# Mutations in a minibinder modelled against a nitrite reductase small subunit

The binder covered a patch of strands and loops on the small subunit of nitrite reductase (NAD(P)H) from Micrococcales. This surface combined three arginines and two acidic residues with a histidine, other polar groups and several aliphatic side chains.

Target sequence: MSATWIPVCTMADLEVERGRAALIEGEQLALFLLSDGSVRAVSNLDPYSGAHVLSRGIVGSRTLVDGTEAPTISSPLHKQAWDLRTGVVLETQGKDDRSIPVFPVGVDGDRILIRWKETS

Starting binder sequence: MKMTKKEIKDYALDTKLIYRNDLEEAIKYLIDIARIYGTLDPEKIRKKGKEYLKQGRIEEFLEELNR

Modelled complex:
Amino acid sequence: MSATWIPVCTMADLEVERGRAALIEGEQLALFLLSDGSVRAVSNLDPYSGAHVLSRGIVGSRTLVDGTEAPTISSPLHKQAWDLRTGVVLETQGKDDRSIPVFPVGVDGDRILIRWKETS
Amino acid sequence: MKMTKKEIKDYALDTKLIYRNDLEEAIKYLIDIARIYGTLDPEKIRKKGKEYLKQGRIEEFLEELNR
Repeated sequence: MSATWIPVCTMADLEVERGRAALIEGEQLALFLLSDGSVRAVSNLDPYSGAHVLSRGIVGSRTLVDGTEAPTISSPLHKQAWDLRTGVVLETQGKDDRSIPVFPVGVDGDRILIRWKETS
Repeated sequence: MKMTKKEIKDYALDTKLIYRNDLEEAIKYLIDIARIYGTLDPEKIRKKGKEYLKQGRIEEFLEELNR
């Protein structure tokens, strides 16, 4: 079993706390440059609305029950919110739990790379 | 509600990063974005979107949707 690093964009394509959509291997991703300089990648699909809109949501933070801070993304349609590091849903707006996929990110010079799991 | 000028530039770059790999997926993205703005017409995206995207006129198309 092997993983492939796929370039998706450059650092210049990202703006702090604003989302960016891209496509790899048929999957729309939402990329977020956070204020601490880290880059997170999640699926662009909002599982509550069925729309690929998470890149247009609002980046925020939430204090978890253990007292740590998590960077979050809120859907622009129905305001569910997820932990950007884990994809775990943090705010369901009264619905069932629907977490989102997360993807490891690498930075090579100015290139942003996604670790893509291959099937074989 | 209408897209701001900044939002148009953001969506144009997103569309370009998707379109270079899959034109149909870029159209789907735009139709999904239209749901955020109740005034954008998804039928215009279906009818005209591919032609504009193939011509590289993504910002122009978004401005037209915004009217």

The 67-residue minibinder faced the target with two helices. Helix 1 lay along target R18, R20, A21 and R56, while helix 2 reached target Q28 and the loop around H52. All complexes were computed models, so the binding outcomes drawn from them were predictions rather than measurements. Each variant was made from the current lead and compared with it.

## D14->Y

Binder D14, in helix 1, formed salt bridges with target R20 and R56 and a hydrogen bond to the backbone of A21. Its mutation to tyrosine was predicted to be very harmful, and the variant could not be placed reliably on the target. A bulky, neutral ring probably could not replace a compact carboxylate between two arginines.

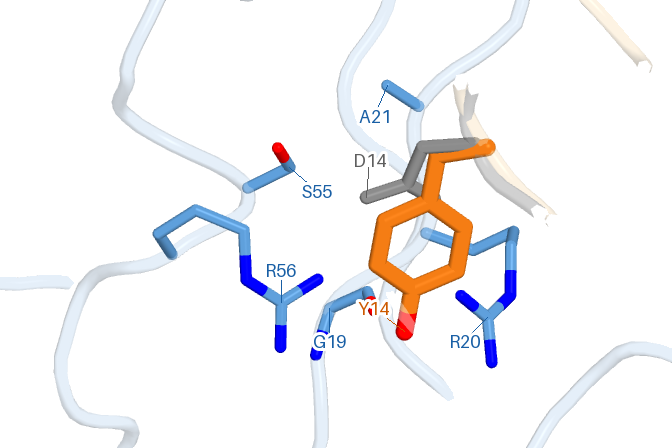
Binder D14->Y laid onto the earlier pose, with the old side chain gray, the new one orange and target G19, R20, A21, S55 and R56 blue. Throughout, dashed lines are the polar contacts of just the one model drawn; the text follows the consensus of the predictions, so the two can differ.

## K28->S

In helix 2, binder K28 rested against target H52. Shortening it to serine was predicted to be harmless but brought no gain. Serine made no lasting contact, and binder D32 also stopped packing against H52, suggesting that these two contacts contributed little.

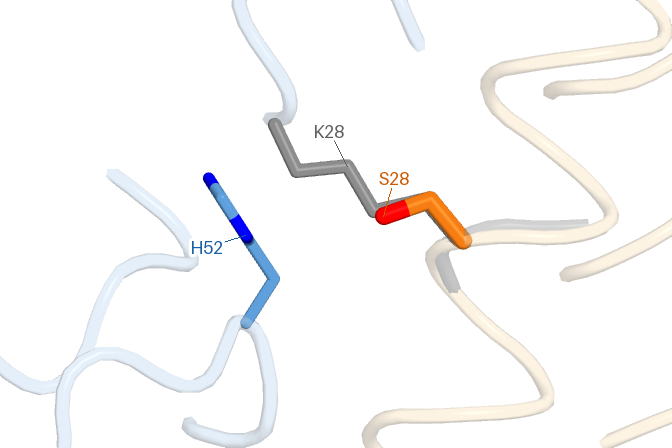
Binder K28->S beside target H52.

## L13->K

Binder L13, in helix 1, lay against target D13 and R20. Lysine here was computed to be favorable, and the variant became the current lead. The lysine still touched target R20 despite their like charges. Elsewhere, binder D14 gained a hydrogen bond to target S55, and binder D10 and I18 gained packing against target R56 and A21, respectively, while binder L17, N21 and Y29 lost contacts. The benefit may have come from this resettling of the interface.

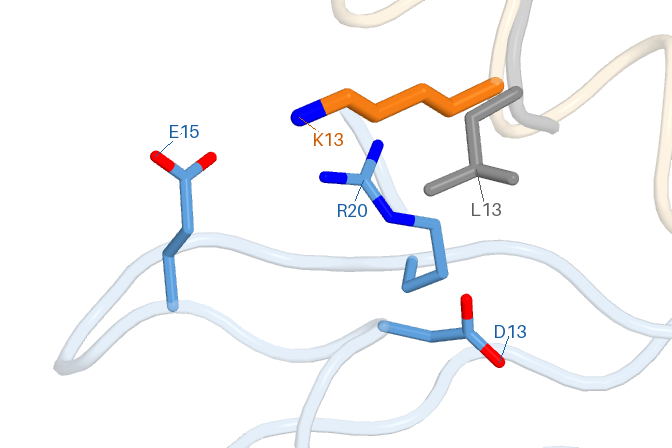
Binder L13->K with target D13, E15 and R20.

## K13->R

The new binder K13, next to target R20, was changed to arginine. Although it preserved the charge, the mutation was predicted to be strongly harmful. Arginine also touched R20, but binder D10 lost its backbone hydrogen bond with that residue, and binder D14 lost its bond to target S55. The larger guanidinium group may have disturbed this polar network.

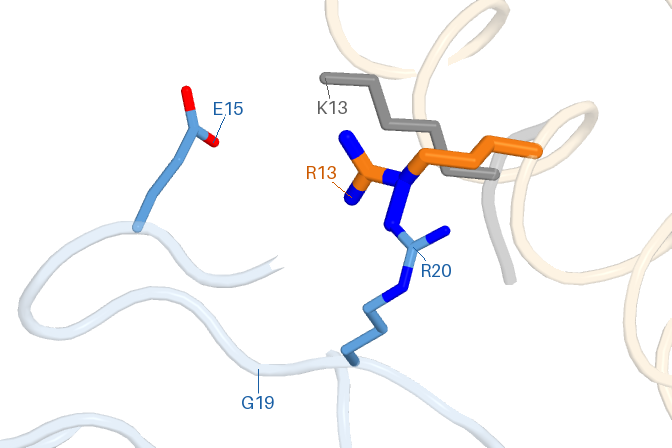
Binder K13->R with target E15, G19 and R20.

## R35->M

From helix 2, binder R35 donated a hydrogen bond to the backbone of target S49 and touched A51. Methionine was computed to be highly unfavorable. It only grazed target A51 and L77, and its side chain could not donate a hydrogen bond, which likely removed an anchor for this end of the helix.

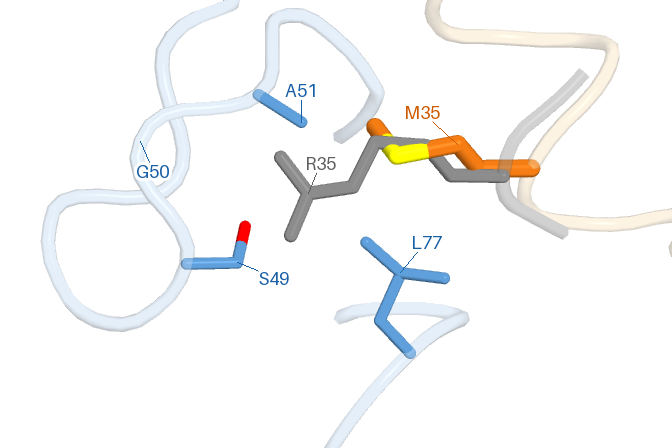
Binder R35->M near target S49, G50, A51 and L77.

## Y11->M

Binder Y11, in helix 1, leaned on target R56. Replacing it with methionine was predicted to be helpful, and M11 joined K13 in the current lead. Methionine kept the R56 contact, and binder I33 gained packing against target V53. A slimmer, flexible side chain may have let the two helices settle more comfortably.

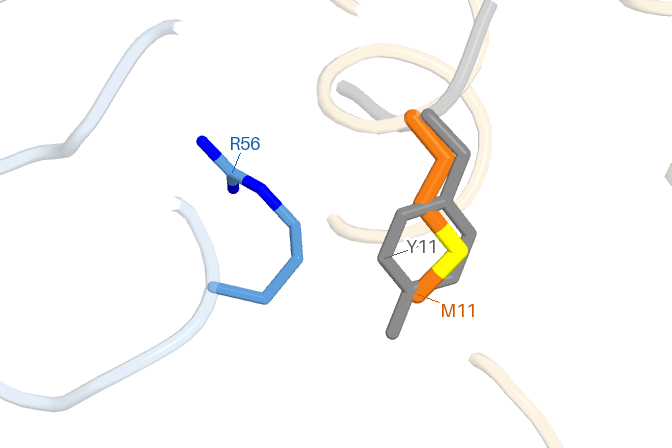
Binder Y11->M beside target R56.

## D14->E

Binder D14, which bridged target R20 and R56 and hydrogen-bonded to A21 and S55, was lengthened to glutamate. The change was computed to be unfavorable. Glutamate retained both hydrogen bonds and the R56 salt bridge, but the bridge to target R20 disappeared, as did that residue's backbone hydrogen bond with binder D10. Together with the tyrosine result, this suggested that the site selected for size as well as charge.

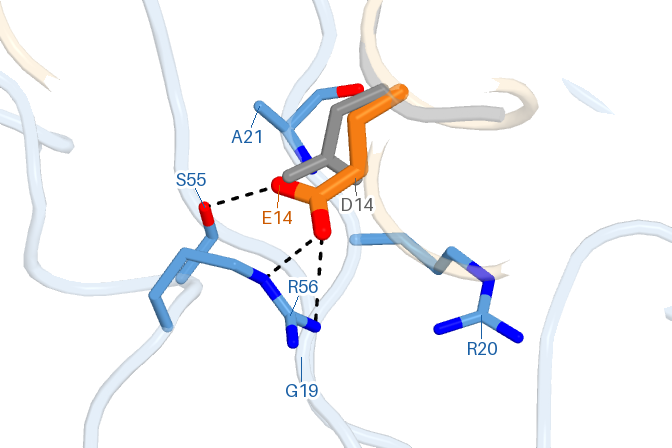
Binder D14->E among target G19, R20, A21, S55 and R56.

## K16->L

Binder K16 sat in helix 1 without a stable target contact. Leucine was predicted to be harmless and was not retained. It too stayed clear of the target. Binder D10 and D14 lost polar contacts with target R20, so such losses did not always carry a penalty.

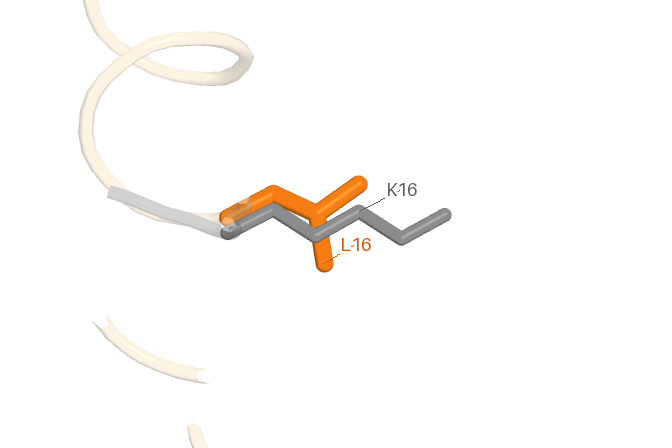
Binder K16->L, with no target residue close enough to draw.

## T39->I

Binder T39 lay in the loop after helix 2 and had no persistent contact with the target. Isoleucine was computed to be favorable and was carried forward with M11 and K13. It did not engage the target either, and binder I33 and R35 lost packing against target R56 and A51, respectively. The contacts did not explain the improvement.

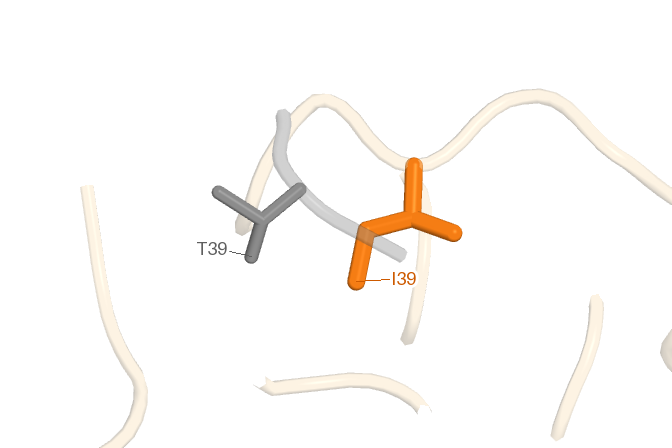
Binder T39->I, with the old binder laid onto the new pose and no target residue near enough to draw.

## I33->E

In helix 2, binder I33 only brushed target H52, V53 and R56. Glutamate in its place was predicted to be severely harmful, and no dependable binding pose emerged. Placing a charge in a partly sheltered position may have been costly, or the isoleucine may have supported the binder's own fold.

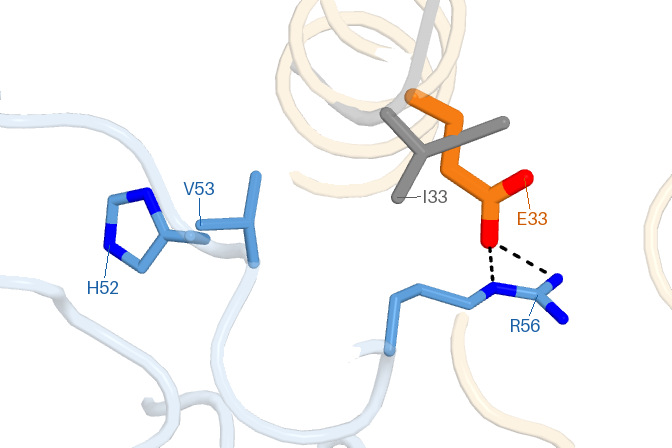
Binder I33->E with target H52, V53 and R56.

## K6->E

Binder K6, early in helix 1, formed a salt bridge with target E15 while lying against the like-charged R18. Reversing its charge with glutamate was computed to be neutral, and the current lead kept lysine. Glutamate paired with target R18 instead, apparently trading one salt bridge for another of similar value.

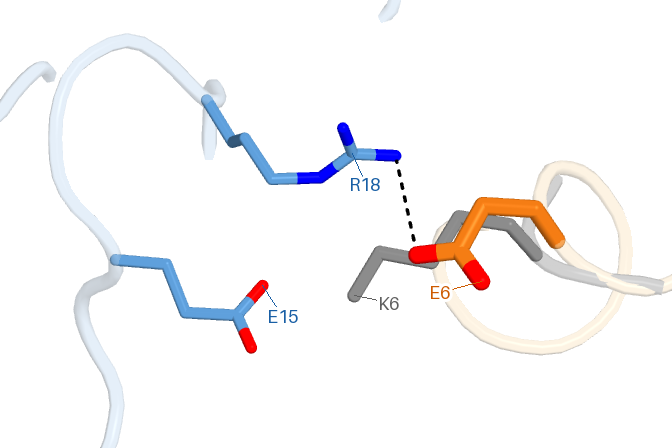
Binder K6->E with target E15 and R18.

## K13->L

Binder K13, still against target R20, was returned to the original leucine. The reversion was predicted to be harmless, though it was not adopted. Leucine touched R20 without bringing a like charge near it. The earlier advantage of lysine thus seemed to depend on the surrounding sequence, which now included M11 and I39.

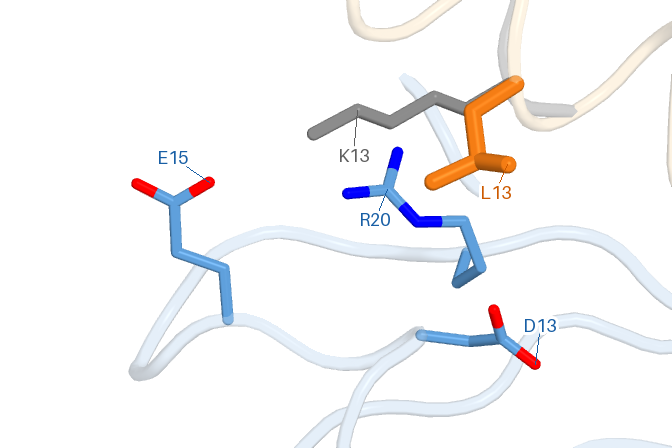
Binder K13->L with target D13, E15 and R20.

## R20->N

The binder's own R20, late in helix 1, hydrogen-bonded to the backbone of target V8. Asparagine was computed to make little difference, leaving the current lead unchanged. The shorter residue lost this contact, and binder I18 lost its packing against target L23. The peripheral hydrogen bond appeared dispensable.

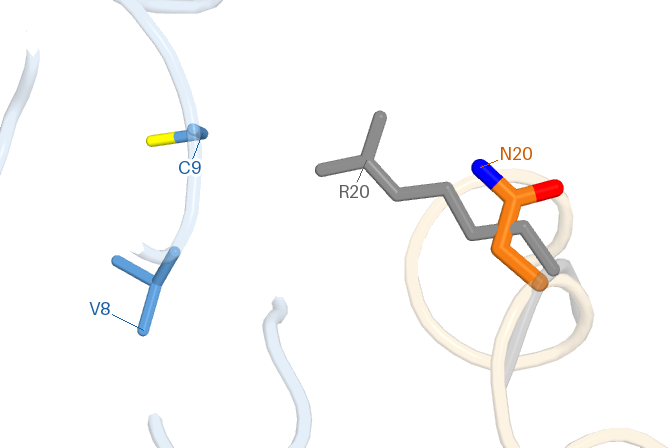
Binder R20->N near target V8 and C9.

## K28->Y

In the current lead, binder K28 made only glancing contact with target Q28 and H52. Tyrosine was computed to be strongly unfavorable, and the binder's placement became uncertain. Since serine had been tolerated in an earlier background, the likelier cause was the bulk of the ring rather than the loss of charge.

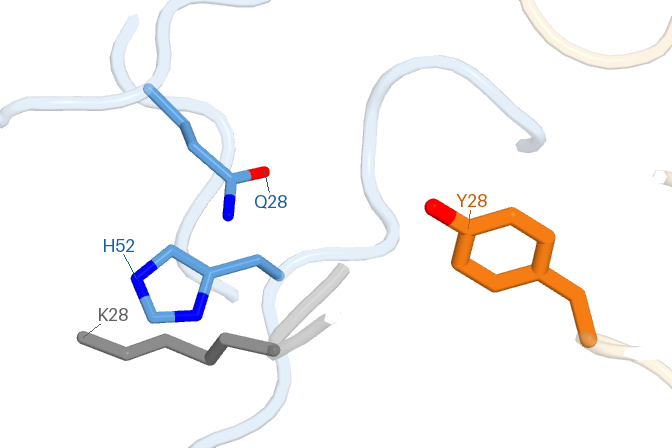
Binder K28->Y laid onto the earlier pose, with target Q28 and H52.

## E43->D

Binder E43, in helix 3, had no regular partner on the target. Aspartate was predicted to be harmless and was not carried forward. It likewise made no contact, consistent with a conservative change away from the interface, although binder I18 again lost its packing against target L23.

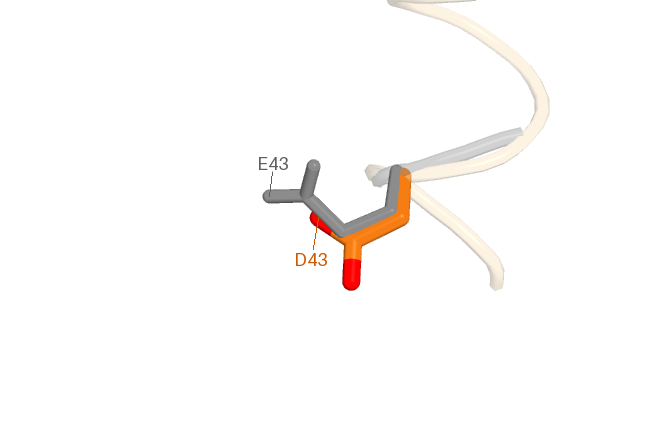
Binder E43->D, with no target residue within drawing range.

## L17->K

Binder L17, in helix 1, packed against target D13 and R20. A lysine here was computed to be neutral, so leucine stayed. The lysine hydrogen-bonded to the backbone of target V8, and helix 2 gained some packing. However, binder D10 lost its salt bridge to target R56, and binder D14 its hydrogen bond to target S55. The gains and losses may have cancelled.

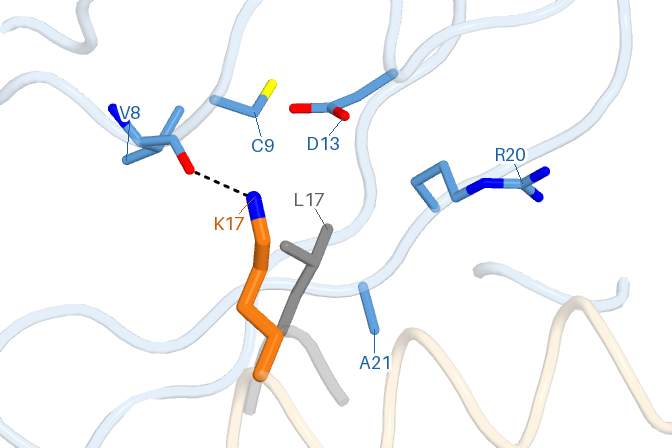
Binder L17->K with target V8, C9, D13, R20 and A21.

## D32->F

Binder D32, in helix 2, touched target A51 and hydrogen-bonded to both the backbone and the side chain of H52. Mutation to phenylalanine was predicted to be very harmful. The ring still lay against A51 and H52, but both hydrogen bonds vanished, along with the one from binder R35 to target S49. Nonpolar contact apparently could not replace polar anchoring on this loop.

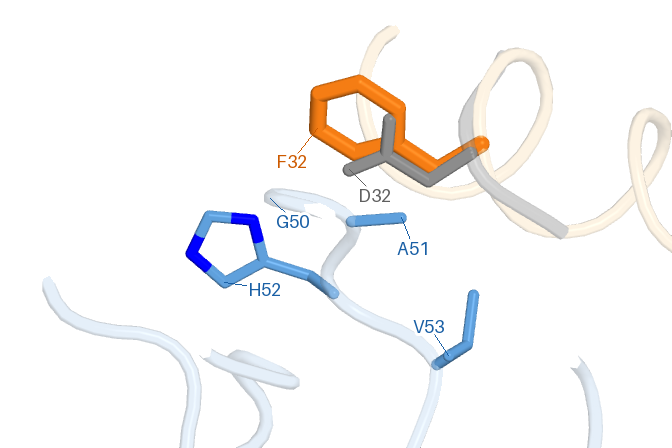
Binder D32->F with target G50, A51, H52 and V53.

## L17->F

Binder L17, resting on target D13 and R20, was enlarged to phenylalanine. This was predicted to be harmless but did not displace the current lead. The ring contacted target C9 and D13, binder K13 gained a salt bridge with target D13, and binder N21 touched target L23. As with lysine, contacts shifted without a net benefit, suggesting a permissive position.

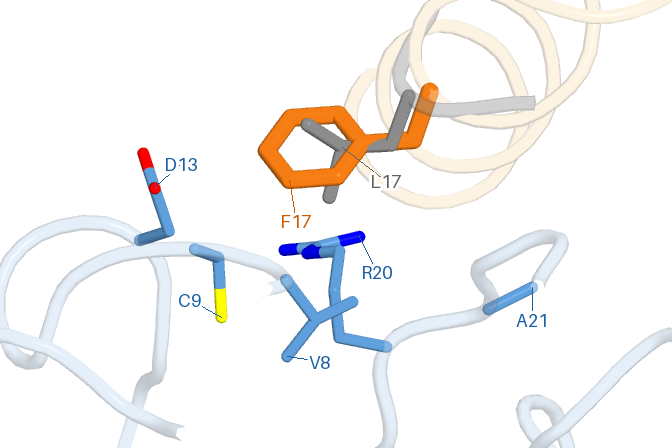
Binder L17->F with target V8, C9, D13, R20 and A21.

## Y11->M/L13->K/T39->I

The best design carried Y11->M/L13->K/T39->I. Together these mutations were computed to be highly favorable relative to the start, and the interface was modelled with confidence.

Final binder sequence: MKMTKKEIKDMAKDTKLIYRNDLEEAIKYLIDIARIYGILDPEKIRKKGKEYLKQGRIEEFLEELNR

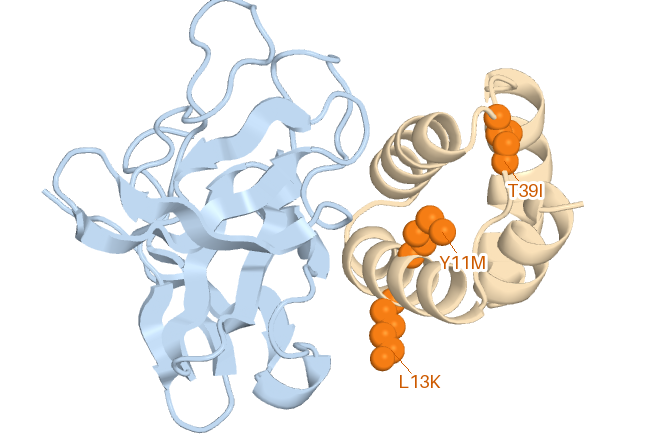
The final complex, with the target pale blue, the binder pale orange and the side chains that differ from the start as orange spheres.

The predictions favored a binder with polar anchors on both helices. On helix 1, they preferred a short acidic side chain, aspartate, at position 14, between target R20 and R56. On helix 2, they favored aspartate at 32 to hydrogen-bond with target H52 and arginine at 35 to reach the backbone of target S49. Around these anchors, they favored methionine at binder position 11, a nonpolar isoleucine at 33 and, for unclear reasons, isoleucine at 39. Binder D10, I18, E25 and I36 also lined the interface but were never varied.

Binder positions 6, 16, 17, 20 and 43 tolerated the replacements tried, and position 13 ultimately accepted lysine or leucine. The predictions argued against a longer or aromatic residue at 14, nonpolar replacements at 32 or 35, arginine at 13, a bulky ring at 28 and a negative charge at 33.